# Editing a nanobody against a GreA/GreB C-terminal domain

The target is a transcription elongation factor GreA/GreB C-terminal domain-containing protein from Flavobacteriaceae.

Target sequence: MKHNELIIEENEFELLKKIINSPQKKTDNVYKQSVRRLENELKSAKILKNEEMPADIVRINSSITVKIEPNLIRDFKIVFPEKSNITQNKLSILSPMALALYGYSVNDEISWQFPSGINKIKILKVQ

Starting nanobody, numbered sequentially along the chain: QVQLQESGGGLVQPGGSLRLSCAASGTTERLDIMGWYRQAPGKERELVASIAFNRRTGYAESVEGRFTISRDNVKNTLYLQMNSLKPEDTAMYYCRDFIFDSWGQGTQVTVSS

Predicted structure:
């Protein structure tokens, strides 16, 4: 992770704490590694105000471009749950992919493990 | 929202076969990462088979060699071919999209003589 610590906006900090403490998230194999990662990182997170946040970090309201192994390029906008819309590629922060990518930066590469194997995801762009 | 609709369940004798289908609506995108889960009465929902972006598949040990997961990218449909069915395969079967975390309502599979 480019910044070596989670850098998070104060309101998003409170929301993520609620998400990762959900019993369903903690016991679901698809969510387990993302929840464990975020749970650990939130303990020592650097909390900033919105205007102080670095521009290259994946967060709520980010538009992102990712490369998923081997050659799938996808664009998503990460949104609050009530604004989710698959037709417009608006991905809820509650989703397994959004949680897996949250807090990473441009050029980070994430190994996303699920039962059929590991998919590598590279973050190409954050806006 | 994505709506997932399973079909193809039913009653079958041991040794028989069924083919489950999962159709997605509410999206024009191809299904990229999907899986089939099942839940027997009194048990937790368990992953049965999954298919990844690179078409790599994974199976629960209890179904490997008997079940085959596949997808039709044109129809945006996920399939589970179930062969050599056993009474312990009796369960409600669900499809799941791993990107948006959508679930279907389920289709019942019952294997009994």
């Amino acid at each position: 992770m480019k910044h070596n610590e989670l850098i998070i906006e104060e309101n998003e900090f409170e929301l993520l704490k609620k998400i990762i403490n959900s019993p369903q998230k903690k016991t679901d194999n698809v969510y387990k590694q993302s929840v464990r990662r975020l749970e650990n990182e939130l303990k020592s997170a650097k909390i900033l105000k919105n205007e102080e946040m670095p521009a290259d970090i994946v967060r709520i309201n980010s538009s992102i471009t990712v490369k998923i192994e081997p050659n799938l390029i996808r664009d998503f906008k990460i949104v609050f749950p009530e604004k989710s819309n698959i037709t417009q590629n608006k991905l809820s922060i509650l989703s397994p992919m959004a949680l897996a990518l949250y807090g990473y930066s441009v050029n980070d590469e994430i190994s996303w493990q699920f039962p059929s194997g590991i998919n590598k995801i590279k973050i190409l762009k954050v806006q | 929202q994505v709506q997932l609709q399973e079909s193809g369940g039913g009653l079958v004798q041991p040794g028989g076969s069924l083919r489950l289908s999962c159709a997605a609506s509410g999206t024009t995108e191809r299904l990229d990462i999907m899986g089939w889960y099942r839940q027997a009465p009194g048990k937790e929902r368990e992953l049965v088979a999954s298919i990844a972006f690179n078409r790599r598949t994974g199976y629960a040990e209890s179904v490997e060699g008997r079940f085959t997961i596949s997808r039709d990218n044109v129809k945006n449909t996920l399939y589970l071919q179930m062969n050599s069915l056993k009474p312990e395969d009796t369960a409600m079967y669900y499809c799941r999209d791993f990107i948006f975390d959508s679930w279907g309502q389920g289709t019942q599979v019952t294997v009994s003589s």

Nothing here is measured; every structure and every effect on binding is a prediction.

## 1. Asp101Phe

Asp101, in the nanobody's CDR3, hydrogen-bonds to target Tyr31 and rests against that ring and Pro96. Basically, Asp101Phe pushes predicted binding far below the reference, the best design so far, which here is the starting nanobody. The variant cannot be placed reliably, perhaps because a phenyl ring adds bulk and cannot make the carboxylate's hydrogen bond.

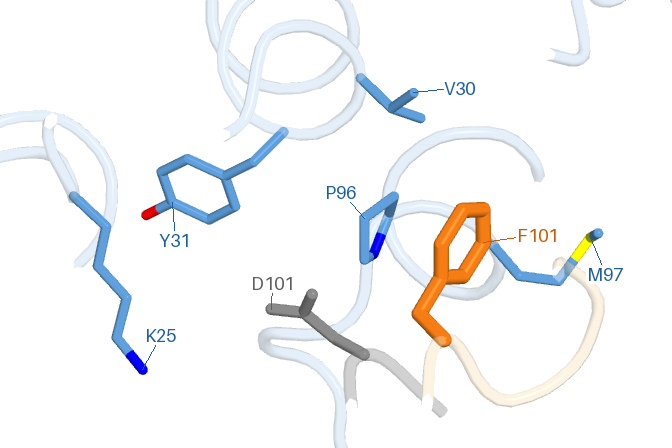
Asp101Phe near target Tyr31 and Pro96, with the old side chain gray, the new one orange and target residues blue. In every panel, a dashed line is a polar contact in that particular model; the text follows the consensus of the predictions, so the two can differ.

## 2. Phe100Leu

Next door in CDR3, Phe100 lies against target Ile86 and Leu91. For Phe100Leu, the prediction is weaker binding than the reference. No dependable pose emerges. Leucine is still hydrophobic, but probably covers this patch less well than a flat ring.

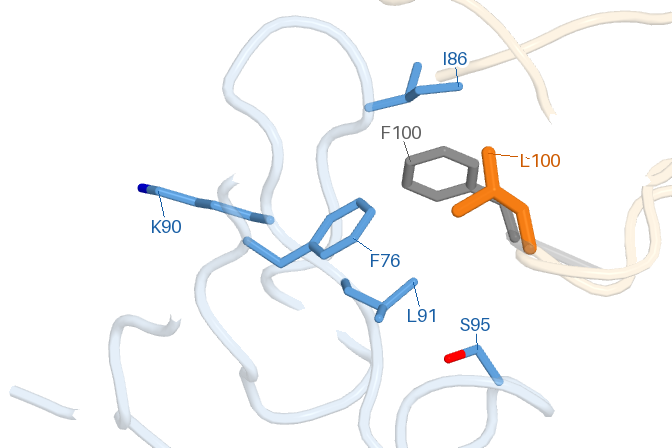
Phe100Leu laid onto the earlier pose, near target Phe76, Ile86 and Leu91.

## 3. Phe100Ile

The same ring, with its contacts to target Ile86 and Leu91, now gives way to a beta-branched side chain. The predicted effect of Phe100Ile on binding, judged against the reference, is a reduction. Ile100 meets target Pro96 instead of those partners, again suggesting that hydrophobicity alone is not enough here.

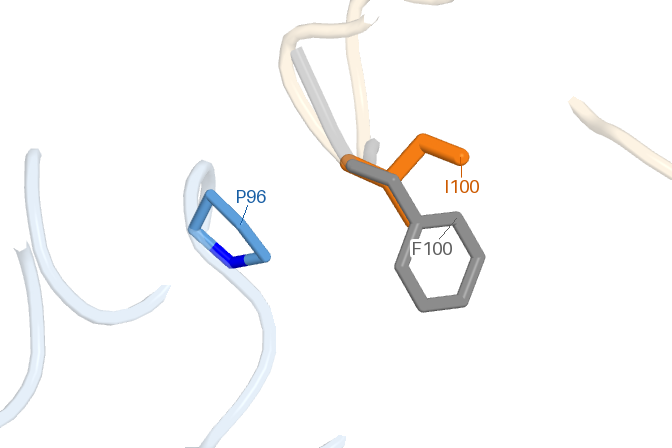
Phe100Ile beside target Pro96, with the old binder laid onto the new pose.

## 4. Arg96Trp

Arg96 of CDR3 forms a salt bridge with target Asp28. Relative to the reference, Arg96Trp makes the nanobody a poorer predicted binder. Its placement is uncertain, but a neutral indole cannot pair charges with the aspartate, which is the likely cost.

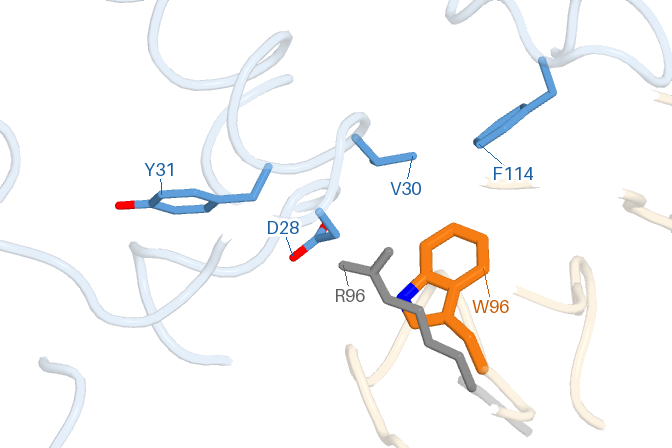
Arg96Trp near target Asp28, Val30 and Tyr31.

## 5. Gly58Lys

Gly58, in CDR2, only grazes target Ser116. Gly58Lys yields a binder predicted to be about equivalent to the reference, and the edit is not kept.

The lysine leans on Ser116 and the pose shifts. Nanobody Ser50 and Phe98 pick up target Pro115, while nanobody Arg30 comes close to the like-charged target Arg74. The added packing and the repulsion may roughly cancel.

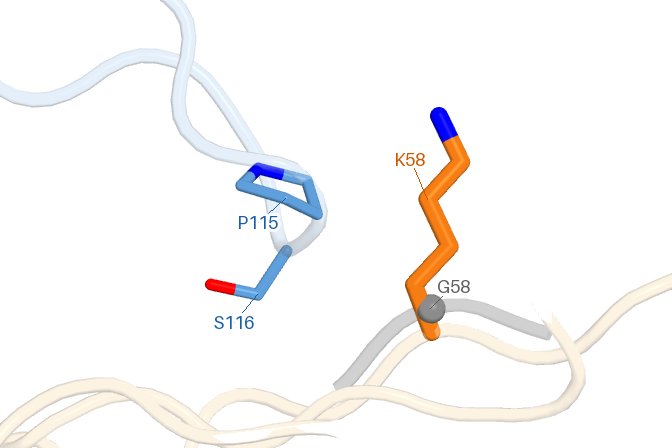
Gly58Lys beside target Pro115 and Ser116.

## 6. Ser50Arg

Ser50 of CDR2 hydrogen-bonds to both the backbone and the side chain of target Ser116. Ser50Arg sends predicted binding sharply downward from the reference. There is no trustworthy pose to inspect, but a long, charged side chain probably does not fit where a serine sits so close to the target loop.

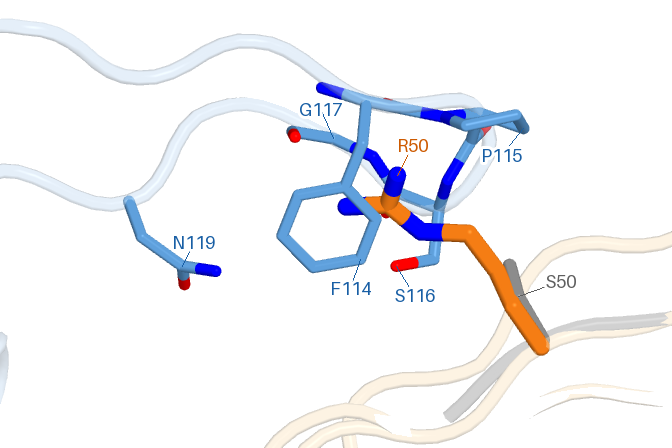
Ser50Arg laid onto the earlier pose, near target Phe114, Pro115 and Ser116.

## 7. Thr27Trp

Thr27, in CDR1, makes no persistent contact with the target. With Thr27Trp, the computed verdict is weakened binding relative to the reference. The complex is poorly defined, and with no obvious interaction to lose, the contacts do not explain the result.

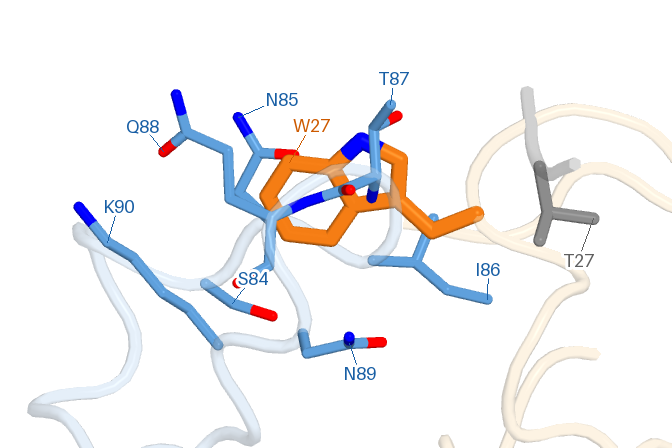
Thr27Trp laid onto the earlier pose, near the target stretch from Ser84 to Lys90.

## 8. Asp101Ile

Back in CDR3, this edit replaces the aspartate that hydrogen-bonds to target Tyr31 and touches Pro96. Against the reference, the predicted effect of Asp101Ile is a large reduction in binding. No reliable pose is found. Aromatic and aliphatic replacements fare alike, which points to the polar interaction with Tyr31 as what matters.

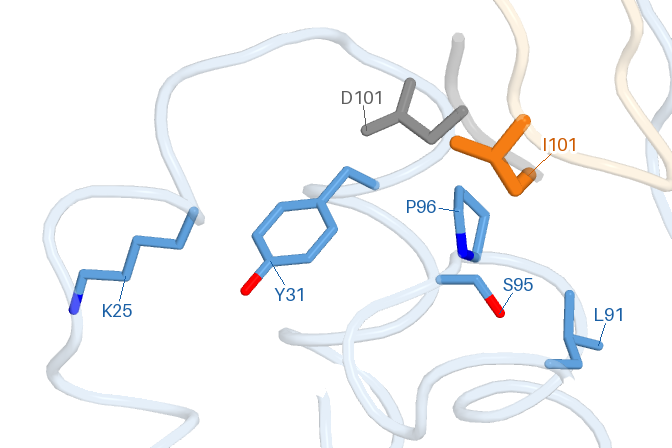
Asp101Ile near target Tyr31, Ser95 and Pro96.

## 9. Arg56Phe

Arg56 of CDR2 brushes target Ser116 and Ile118. Compared with the reference, Arg56Phe is expected to make a poorer binder. The variant has no settled position on the target. Such light contacts explain little, though a flexible hydrogen-bond donor may suit this loop better than a phenyl ring.

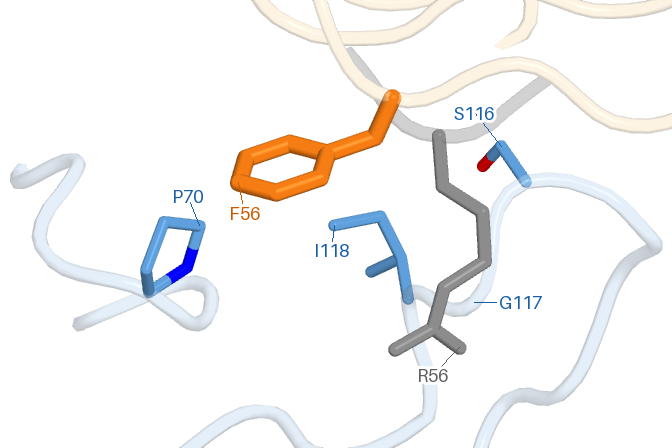
Arg56Phe near target Ser116, Gly117 and Ile118.

## 10. Phe98Trp

Phe98, in CDR3, sits against target Val30. Applied to the reference, Phe98Trp yields a much looser predicted binder. The pose is unreliable, so I can only infer that the space beside Val30 takes a phenyl ring but not the larger indole.

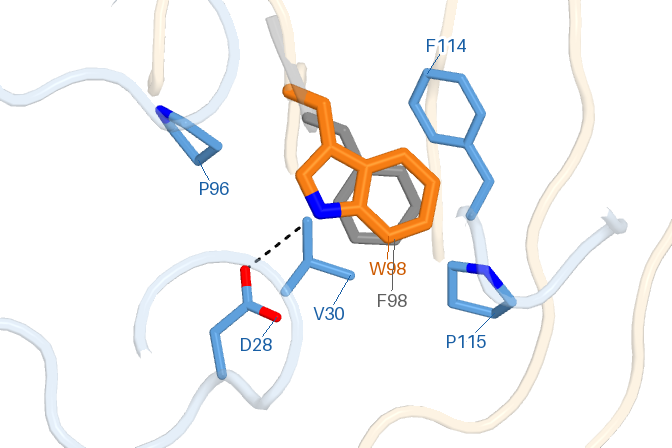
Phe98Trp near target Val30, Phe114 and Pro115.

## 11. Thr27Met

CDR1's Thr27, which has no regular partner on the target, now becomes a flexible hydrophobic residue. Basically, Thr27Met pushes predicted binding below the reference. As with tryptophan, no clear pose results. The threonine might help shape its own loop, but the contacts offer no explanation.

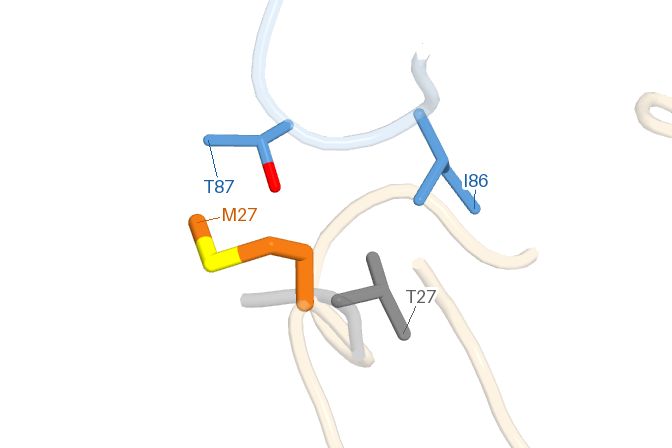
Thr27Met near target Ile86 and Thr87.

## 12. Ile99Trp

Ile99 of CDR3 nestles against target Phe76 and Met97. For Ile99Trp, the call is far weaker predicted binding than the reference. The variant cannot be positioned with confidence. Isoleucine probably fills this hydrophobic site already, leaving too little room for an indole.

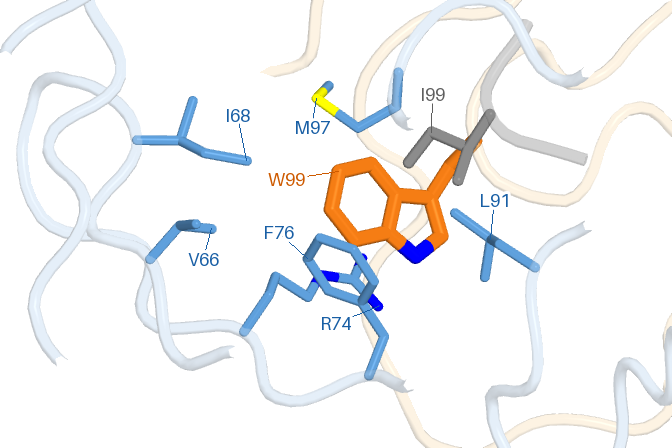
Ile99Trp near target Phe76, Leu91 and Met97.

## 13. Arg96Phe

This edit puts a phenyl ring in place of the CDR3 arginine that pairs with target Asp28. The modelled effect of Arg96Phe on binding is a reduction from the reference. The pose is again uncertain. A smaller ring does no better than tryptophan, consistent with the missing charge being the problem.

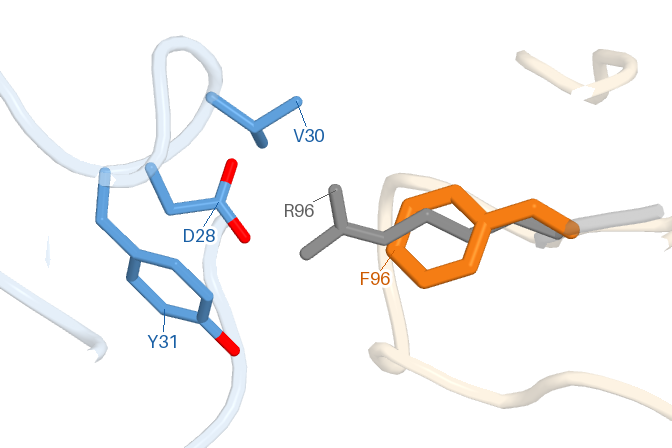
Arg96Phe laid onto the earlier pose, near target Asp28, Val30 and Tyr31.

## 14. Phe100Trp

Here the CDR3 ring that contacts target Ile86 and Leu91 is enlarged. Relative to the reference, Phe100Trp makes the nanobody a better predicted binder, and this design becomes the new reference.

Trp100 keeps both partners and also reaches target Phe76, Asn89 and Lys90. Taken with leucine and isoleucine, this suggests a broad site that rewards a large, flat surface.

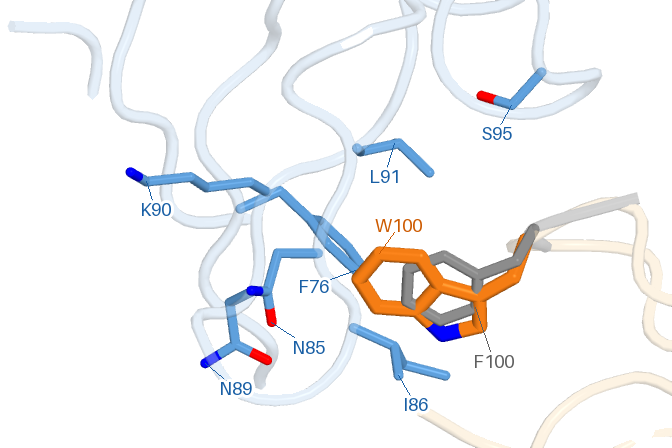
Phe100Trp among target Phe76, Ile86, Asn89, Lys90 and Leu91.

## 15. Ile33Phe

Ile33, in CDR1, touches target Phe114. Added to the Trp100 reference, Ile33Phe yields a tighter predicted binder, so the design carrying both edits takes over as the reference.

Phe33 retains Phe114 and extends to target Ile68, Trp112 and Asn119. Nanobody Ser50 gains contact with target Phe114 and Pro115, and nanobody Ala52 with Phe114, although nanobody Arg56 loses a hydrogen bond to the backbone of target Ile118. The ring likely fills a largely hydrophobic patch that isoleucine only partly covers.

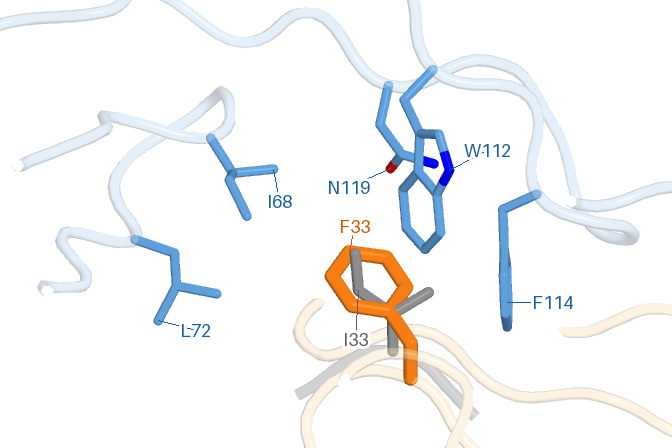
Ile33Phe among target Ile68, Trp112, Phe114 and Asn119.

## 16. Arg96Ile

In the reference with Phe33 and Trp100, CDR3's Arg96 still forms its salt bridge with target Asp28. Arg96Ile drives predicted binding steeply downward, and the edit is dropped.

Ile96 finds no lasting partner. Nanobody Asp101 leaves target Tyr31, forming a salt bridge with Lys26 and touching Ser95 instead. Nanobody Phe98 loses target Pro115, while framework Tyr37 meets target Asp28. The new contacts evidently do not compensate, and the arginine's charge pair may help hold CDR3 in place.

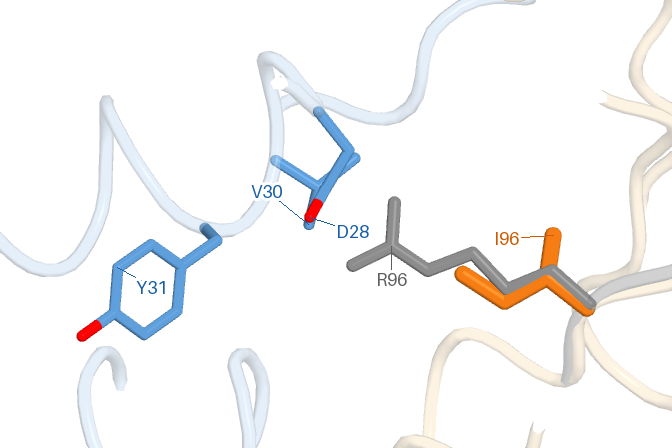
Arg96Ile near target Asp28, Val30 and Tyr31.

## What this target wants

The best design is design 15, carrying Ile33Phe and Phe100Trp. It is predicted to bind far better than the starting nanobody, though confidence in its interface is only moderate.

Final sequence: QVQLQESGGGLVQPGGSLRLSCAASGTTERLDFMGWYRQAPGKERELVASIAFNRRTGYAESVEGRFTISRDNVKNTLYLQMNSLKPEDTAMYYCRDFIWDSWGQGTQVTVSS

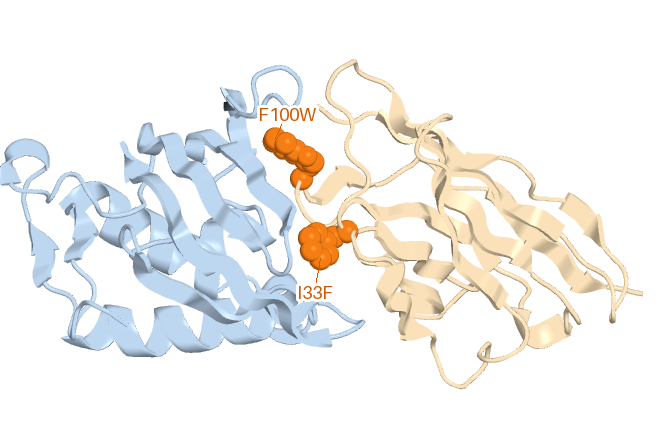
The final complex, with the target pale blue, the nanobody pale orange and the side chains of Ile33Phe and Phe100Trp as orange spheres.

The predictions favor larger aromatics at two nanobody positions: tryptophan at 100, spanning target Phe76, Ile86 and Leu91, and phenylalanine at 33, against target Ile68, Trp112 and Phe114. Between these patches they favor keeping nanobody Phe98 on target Val30, Phe114 and Pro115, and nanobody Ile99 on target Phe76, Met97 and Trp112.

They also favor keeping CDR3's polar anchors, Arg96 for target Asp28 and Asp101 for target Tyr31. In CDR2, position 50 seems best left small, and Arg56 ends up hydrogen-bonding to target Ser116, Gly117 and Asn119. Nanobody Asp32 retains a salt bridge with target Arg74, though no edit tests it.

The changes to avoid, by these predictions, are hydrophobic replacements for nanobody Arg96 or Asp101, tryptophan at 98 or 99, smaller aliphatic residues at 100, arginine at 50, phenylalanine at 56 and bulky hydrophobic residues at 27. Extra size appears to pay only where the target offers more hydrophobic surface and the room to reach it.